The acetyltransferase that modifies the N-terminal alanine of ribosomal protein bS18, here from Streptococcus, poses a mixed chemical problem. The site addressed is a patchwork: acidic and basic side chains lie close together, with small apolar and aromatic surfaces between them. A binder has to cover the apolar patches while placing each charge opposite its complement, since a misplaced charge or an unpaired polar group costs binding. The binder is a 92-residue helical miniprotein.

Target sequence: MSPLTSQEVYSFLSQVYPSGSPWTEAMIARDLEREDTHFWTVYQGAVLAALCVVQDLAGEQEILQLGVLPAYRGQGLARDLLLSLPGGEPYFLEVRESNQAARRLYESIGFVELGRRPNYYQNPKEDAVLMKGDLHGREDHSGL

Starting binder sequence: RGFAKFFKRFKPEELQEFFQLIRAVNRGKRDPDISEEAKEEDMAELRALLEKVKKNPPSPEEKSGESFEYFAKTILAEGFDAVSEALREAAR

In silico complex, binder last:
Amino acid sequence: MSPLTSQEVYSFLSQVYPSGSPWTEAMIARDLEREDTHFWTVYQGAVLAALCVVQDLAGEQEILQLGVLPAYRGQGLARDLLLSLPGGEPYFLEVRESNQAARRLYESIGFVELGRRPNYYQNPKEDAVLMKGDLHGREDHSGL
Amino acid sequence: RGFAKFFKRFKPEELQEFFQLIRAVNRGKRDPDISEEAKEEDMAELRALLEKVKKNPPSPEEKSGESFEYFAKTILAEGFDAVSEALREAAR
Repeated sequence: MSPLTSQEVYSFLSQVYPSGSPWTEAMIARDLEREDTHFWTVYQGAVLAALCVVQDLAGEQEILQLGVLPAYRGQGLARDLLLSLPGGEPYFLEVRESNQAARRLYESIGFVELGRRPNYYQNPKEDAVLMKGDLHGREDHSGL
Repeated sequence: RGFAKFFKRFKPEELQEFFQLIRAVNRGKRDPDISEEAKEEDMAELRALLEKVKKNPPSPEEKSGESFEYFAKTILAEGFDAVSEALREAAR
């Protein structure tokens, strides 16, 4: 596999988000060089179909992005990707209160609500739900 | 390095709160969907915590004006990259 590029990730995010990528190509390029930031991917042939970006802070992992290209949705790729993440350390995230699909996905793999932040989001204004998950990872997948 | 030892003197719940606050500030710098009010609230809370630590350092022997000032500037201005690396080293 060729190394993941900032252009490929930018194009991916631009297709996932209706308003375009929330991150600039420069931000992505910098993140790709960081030792504490990991890009987990699912490819369908040559197409980057799903992406999860995780950033480590003192052994606690934060999910910064999780997305699936529109054409590949409904196939369980996001769930499979989350279940493949390394275990042993907790994962944290925020999600819009109204985003029931994402919340159900996270709950289905063991994430629980930690709390809420009133009016955390804008456009539209909305509460965030804070979630934590203790993933177990794939015990023997590195040996495939 | 005194930076790594700086974090080890906090009680677990204080350190967890500190990490959550650093993550919140960093997220505010990256996510355009986060409200300006939330960004200002998180930054104000981080500044308040840093002032408390500066005023009552965890250890006199580890009180380095340079180290603390660098830490504070890193969190508030450029933040997460440099702080994350130091915190990861402290966790080892």

Three parts of the starting binder meet the target. On helix 2, F19 covers target residues L57 and A58, R23 and R27 pair with the acids E60, E62 and E94, N26 hydrogen-bonds to Q55, and R30 reaches D31 beside W23 and M27. The loop from P32 to S35 runs along target residues N119 to Q122, with D33 also facing R96. Helices 3 and 5 complete the contact, the former near R117 and Y120, the latter near R34, D36 and L57.

Structures and outcomes alike are computed; no affinity has been measured. Each step alters the reference, meaning the best design so far, and a change is carried forward only when it is predicted to improve binding.

### Step 1: F80N

Versus the reference, F80N is predicted to bind equally well. In the reference, F80 on helix 5 packs against target residues Q55 and L57; N80 keeps only the contact with L57. The binder's N26 also loses its hydrogen bond to Q55, and D81 its salt bridge with R34. The contacts do not explain why these losses cost nothing.

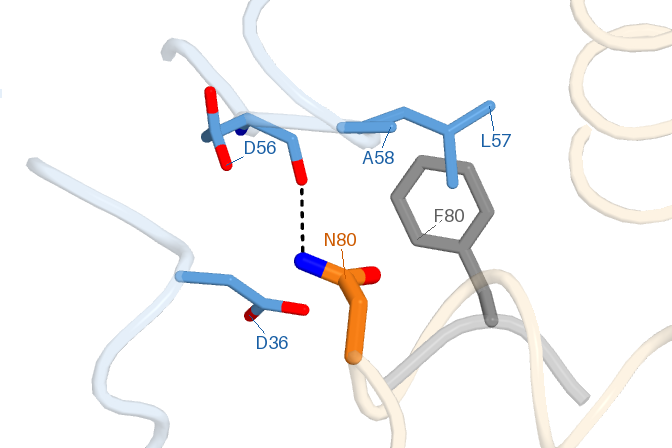
F80N with the old side chain in gray, the new one in orange and target residues D36, D56, L57 and A58 in blue. Dashes in these pictures mark polar contacts in a single prediction; the text goes by what most predictions agree on, which may be fewer bonds.

### Step 2: P32E

In terms of binding the target, P32E presumably makes the binder inferior to the reference. P32, in the loop after helix 2, packs on target residue P22 and hydrogen-bonds to Q122 through its backbone. E32 keeps the backbone bond but loses the packing, plausibly because a charged side chain suits apolar P22 poorly. Elsewhere, D33 loses its salt bridge with R96 and N26 its bond to Q55, while E37 gains a salt bridge with K125.

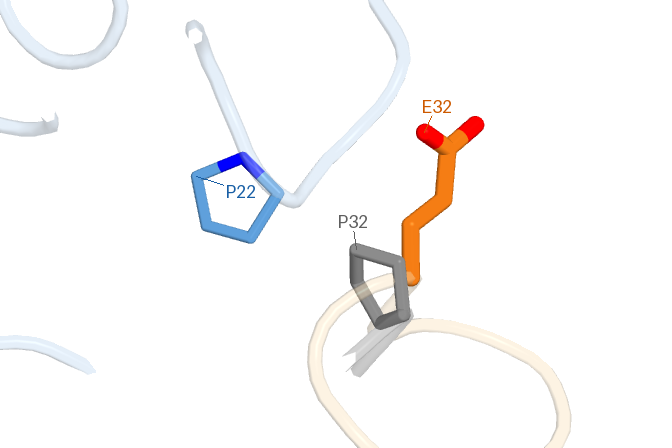
P32E beside target residue P22.

### Step 3: S84G

Per the computed outcome, S84G appears to be neutral. S84 on helix 5 hydrogen-bonds to the target's D36, and G84, having no side chain to offer, makes no steady contact. The inference is that this single polar contact contributes little to predicted binding.

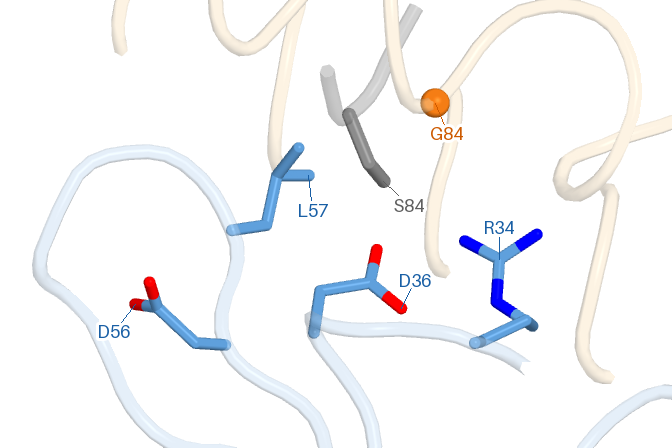
S84G with target residues R34, D36, D56 and L57.

### Step 4: E41S

Carrying E41S, the binder is predicted to bind like the reference. E41 on helix 3 forms a salt bridge with the target's R117; the shorter, uncharged S41 makes no steady contact. The neighbouring D42 still pairs with R117, which may be why the loss is tolerated.

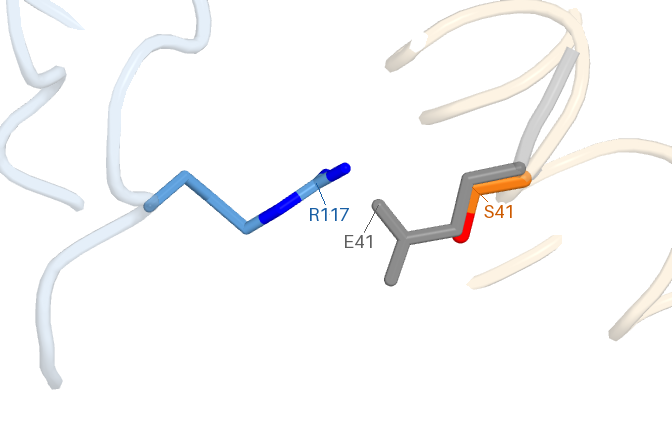
E41S facing target residue R117.

### Step 5: R30F

Basically, R30F pushes predicted binding downward. R30, near the end of helix 2, packs on target residues W23 and M27 and forms a salt bridge with D31. F30 retains only the packing on M27, although D33 gains a contact with Y121. A neutral ring cannot answer the charge of D31, which probably accounts for part of the loss.

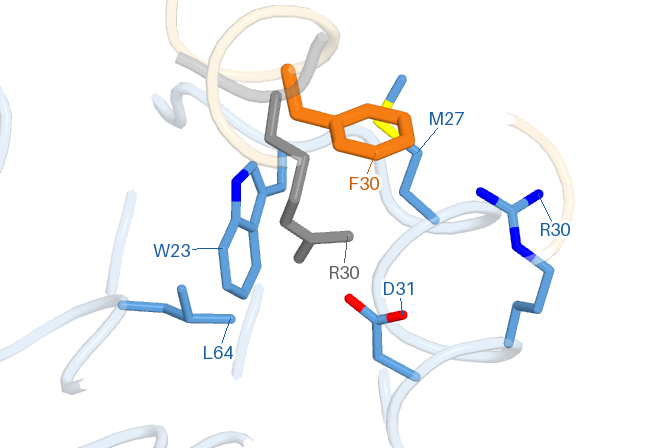
R30F with target residues W23, M27, R30, D31 and L64.

### Step 6: R88K

In this binder, R88K is predicted to boost binding, and it enters the reference. R88 on helix 5 forms a salt bridge with the target's D56. K88 gives that up and lies only loosely near E35. Meanwhile R23 gains a hydrogen bond to the backbone of L57 and packing on E60, and L87 now packs on A58. These gains may contribute, but the positive charge is the same before and after, and the contacts at position 88 alone do not explain the improvement.

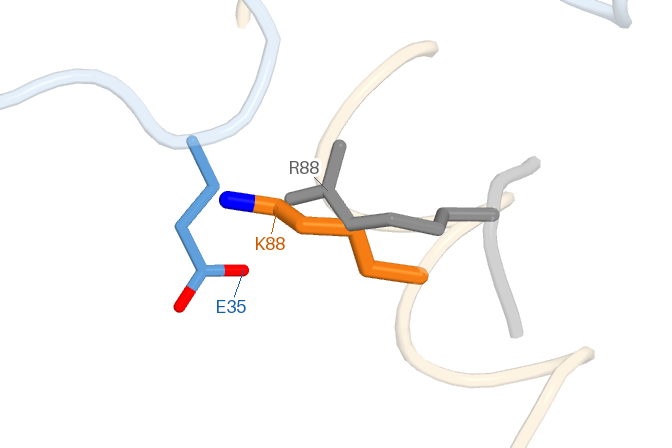
R88K near target residue E35, with the old binder laid onto the new pose.

### Step 7: D42L

Versus the reference, D42L is predicted to bind equally well. D42 on helix 3 shares R117 with E41; L42 loses the salt bridge and only grazes R117 and Y120. Hydrogen bonds made by R23, R27 and the backbone of I34 also disappear, while I34 gains packing on Y121 and S35 on Q122. As with E41S, the remaining acid still pairs with R117, which may cushion the loss.

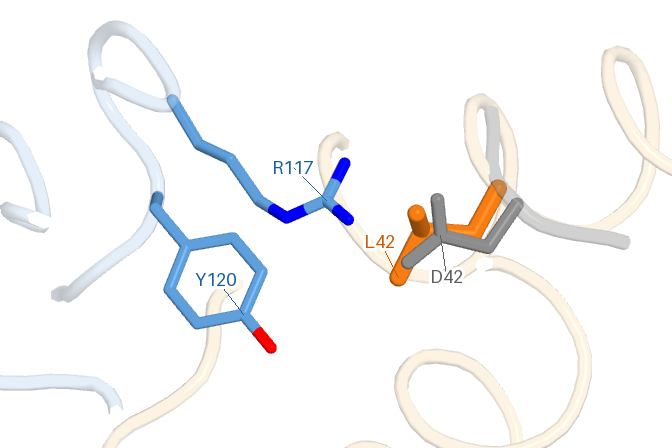
D42L with target residues R117 and Y120.

### Step 8: F80I

In terms of binding the target, F80I presumably makes the binder inferior to the reference, in which F80 packs on target residues R34, Q55 and L57. I80 touches only L57. The smaller, non-aromatic side chain covers less surface, but size cannot be the whole reason, since F80N was predicted to be neutral in the starting binder. R23 also loses contacts with L57 and E60, and S84 its bond to D36.

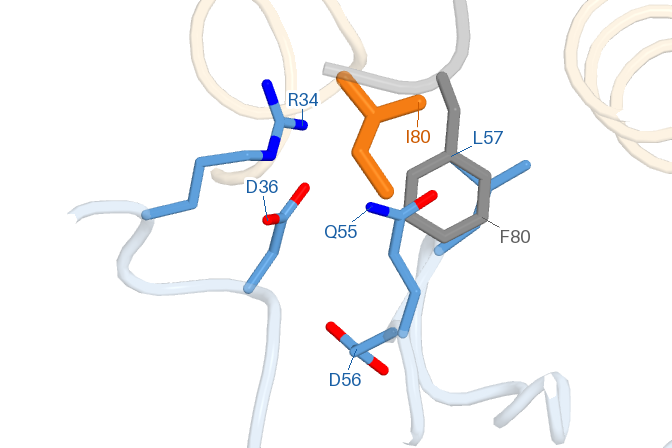
F80I with target residues R34, D36, Q55, D56 and L57, and the old binder laid onto the new pose.

### Step 9: F80K

Per the computed outcome, F80K appears to compromise binding. K80 hydrogen-bonds to the target's Q55 and packs on it, but no longer covers R34 or L57. R23 loses its hydrogen bond to the backbone of L57 as well. A likely reason is that a positive charge suits neither apolar L57 nor the like-charged R34.

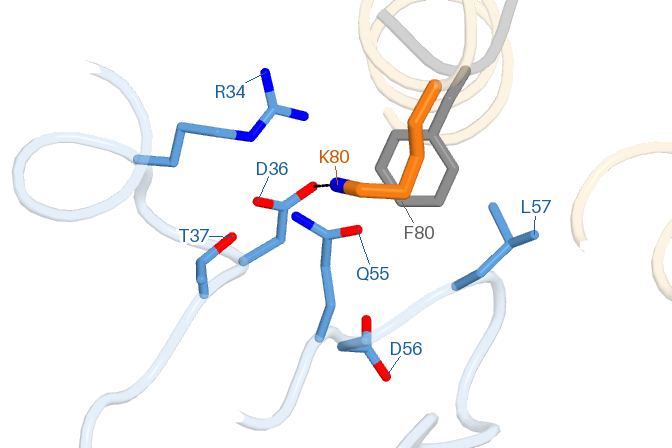
F80K with target residues R34, D36, T37, Q55, D56 and L57.

### Step 10: A38Y

Carrying A38Y, the binder is predicted to bind far worse than the reference. A38, at the start of helix 3, packs its small side chain on the target's Y120. Y38 adds packing on R117 and a hydrogen bond to the backbone of P118, yet S35 loses its side-chain bonds to the backbones of N119 and Y120, and E41 its salt bridge with R117. The added bulk probably displaces this neighbourhood.

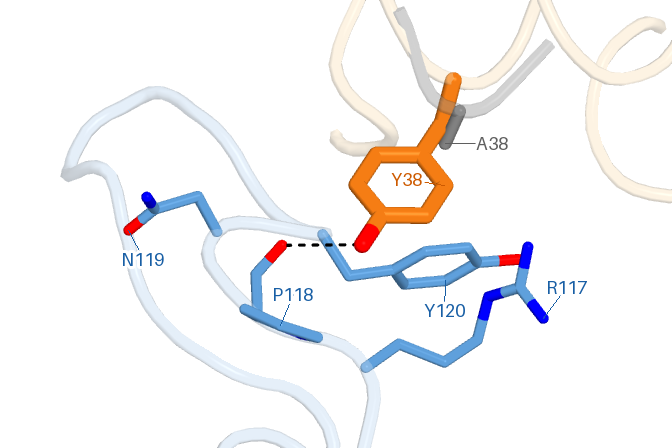
A38Y with target residues R117, P118, N119 and Y120.

### Step 11: V83I

Basically, V83I is predicted to push binding nowhere. V83 on helix 5 packs on the target's L57, and I83 does the same. Both side chains are apolar and branched, so one extra carbon changes little in the chemistry of the contact.

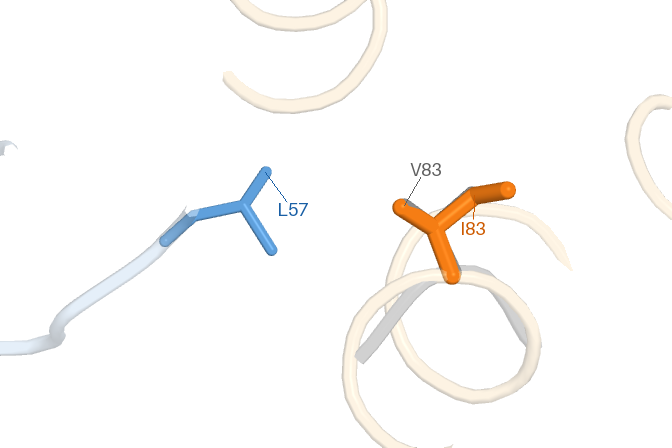
V83I against target residue L57.

### Step 12: D33L

In this binder, D33L is predicted to reduce binding greatly. D33, in the loop, forms a salt bridge with the target's R96 and pairs backbone to backbone with Q122. L33 keeps the backbone pairing and loses the salt bridge, so R96 is left without its acidic partner, the likeliest reason for the loss. L87 also loses its packing on L57 and A58.

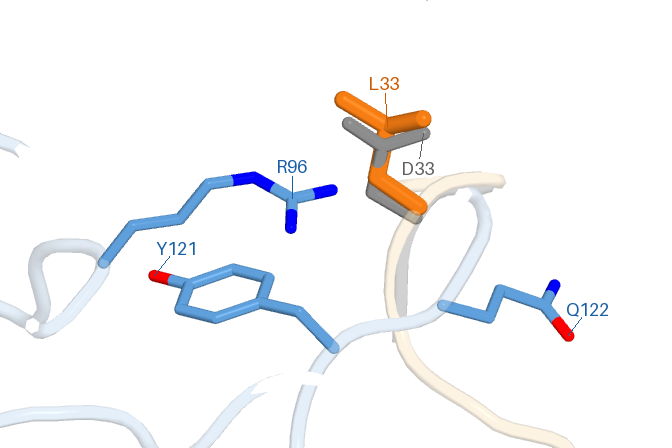
D33L with target residues R96, Y121 and Q122.

### Step 13: I34Y

Versus the reference, I34Y is predicted to bind far worse. I34, next along the loop, packs on the target's Y120 and hydrogen-bonds to Q122 through its backbone. Y34 keeps both contacts, so the difference lies elsewhere: R23, R27 and E41 lose polar contacts with L57, Y120 and R117. The larger side chain may disturb the surrounding fit.

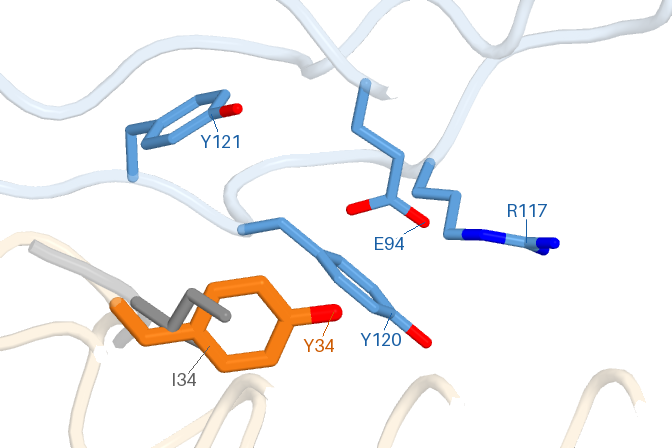
I34Y with target residues E94, R117, Y120 and Y121.

### Step 14: N26E

In terms of binding the target, N26E presumably makes the binder inferior to the reference. N26, midway along helix 2, hydrogen-bonds to the target's Q55; E26 makes no steady contact. Losing the bond fits the outcome but may not suffice, since F80N lost the same bond at no predicted cost. The new negative charge, left unpaired, may add to the penalty.

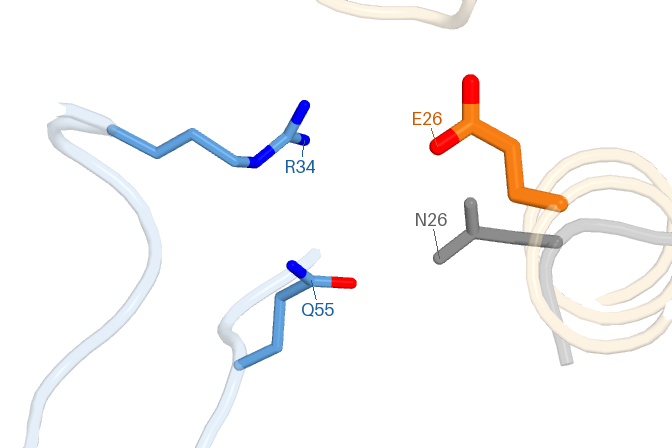
N26E with target residues R34 and Q55.

### Step 15: R30I

Per the computed outcome, R30I appears to compromise binding severely. Like F30, I30 keeps only the packing on the target's M27, losing W23 and the salt bridge with D31. R23 gains a salt bridge with E62 but loses its contacts with L57 and E60, and L87 no longer packs on A58. An uncharged side chain again leaves D31 unanswered.

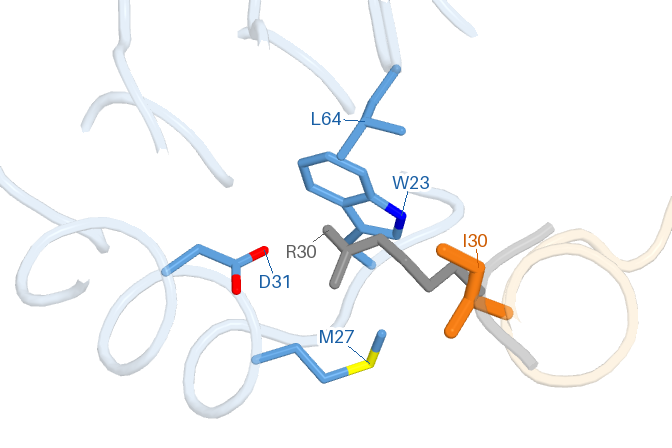
R30I with target residues W23, M27, D31 and L64.

### Step 16: E69D

Carrying E69D, the binder is predicted to bind better than the reference, and the change is carried forward. E69 on helix 4 makes no steady contact with the target, and neither does D69. The charge is retained on a side chain one carbon shorter. Nothing in the contacts explains the gain.

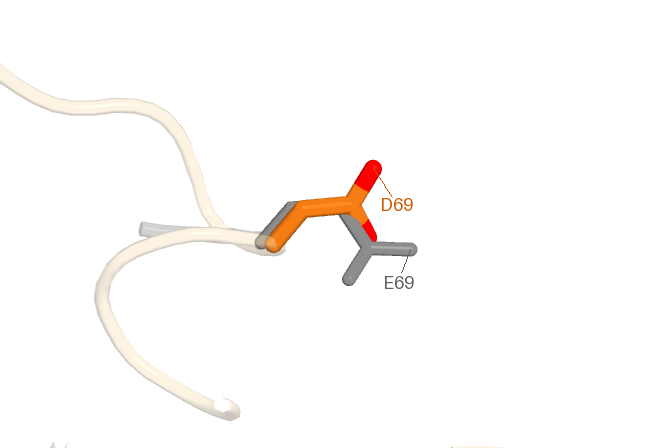
E69D on helix 4, with no target residue close enough to be drawn.

### Step 17: A38Y

Basically, A38Y, now tried beside D69, pushes predicted binding sharply downward. Y38 packs on target residues R117, P118 and Y120 and hydrogen-bonds to the backbone of P118. As in the earlier attempt, S35 loses its side-chain bonds to the backbones of N119 and Y120; R27 also loses its bond to Y120. Bulk at this position again appears to cost more than its new contacts return.

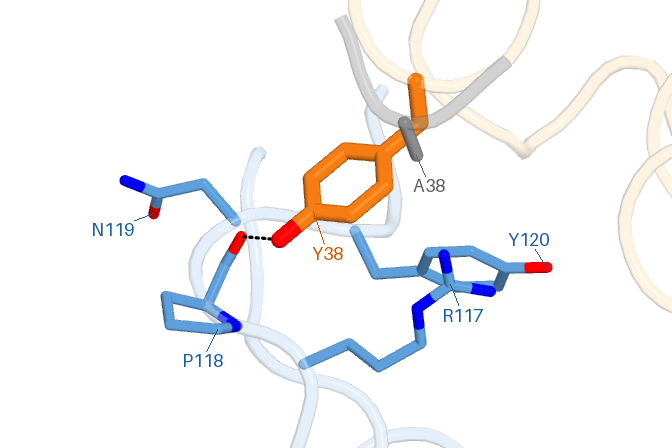
A38Y in the D69 background, with target residues R117, P118, N119 and Y120.

### Step 18: N26L

In this binder, N26L is predicted to reduce binding greatly. L26 cannot replace the hydrogen bond from N26 to the target's Q55 and makes no steady contact of its own. I22, one turn earlier on helix 2, also loses its packing on L57. An apolar side chain beside a polar partner is a plausible cause.

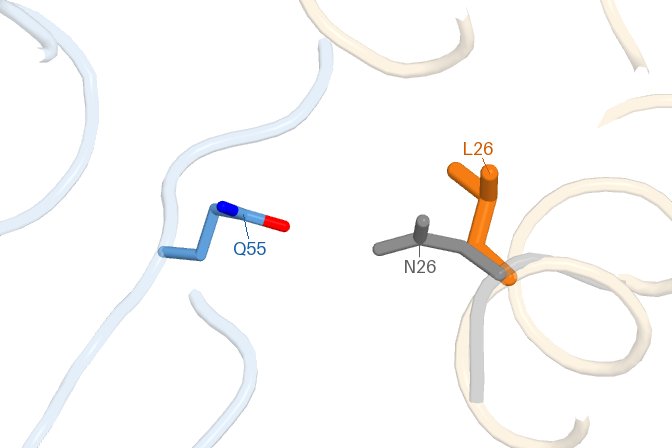
N26L beside target residue Q55.

### The resulting design

The best design is the starting binder with R88K and E69D. It is predicted to bind far better than the start, and its interface is modelled with confidence. K88 now forms a salt bridge with the target's E35.

Final binder sequence: RGFAKFFKRFKPEELQEFFQLIRAVNRGKRDPDISEEAKEEDMAELRALLEKVKKNPPSPEEKSGESFDYFAKTILAEGFDAVSEALKEAAR

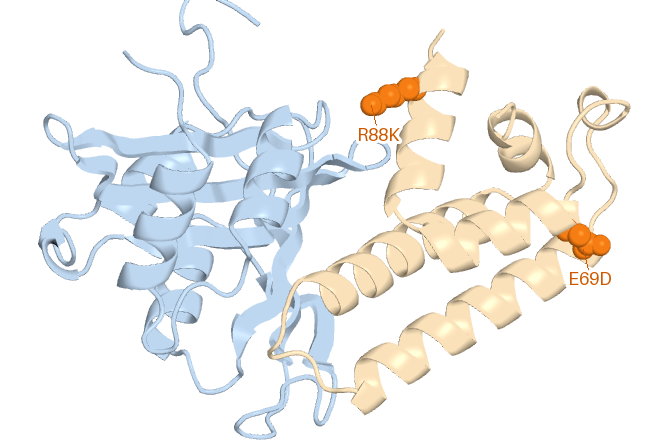
The whole final complex, target in pale blue and binder in pale orange, with the side chains that differ from the start shown as orange spheres.

### What this target wants from a binder

The predictions favor matching the target's charges at a few positions. Position 30 needs a long, positively charged side chain that can reach D31 and lie along W23 and M27; both uncharged replacements are predicted to lose. Position 33 favors an acid for R96. Position 26 favors a small amide facing Q55, rather than an acid or an apolar side chain.

Around Y120, shape appears to matter more. Position 38 favors a small residue such as alanine, and position 34 an isoleucine; tyrosine is predicted to do badly at both. P32 suits apolar P22 better than glutamate does, although that change also disturbs other contacts.

On helix 5, an aromatic at position 80 remains the safest choice over L57, but the evidence is mixed: isoleucine and lysine lose, whereas asparagine is neutral in the starting binder. Position 83 accepts either valine or isoleucine. Lysine is favored over arginine at position 88, and aspartate over glutamate at position 69, without a clear reason from the contacts.

Not every polar contact carries weight. S84 can lose its bond to D36, and either E41 or D42 can be replaced singly; losing both acids near R117 is untested. R23 and R27 make many contacts with the target's acids, but neither has been altered, so their importance is only inferred. What the predictions advise against is bulk near Y120, and apolar side chains where D31, Q55 or R96 needs a polar or charged partner.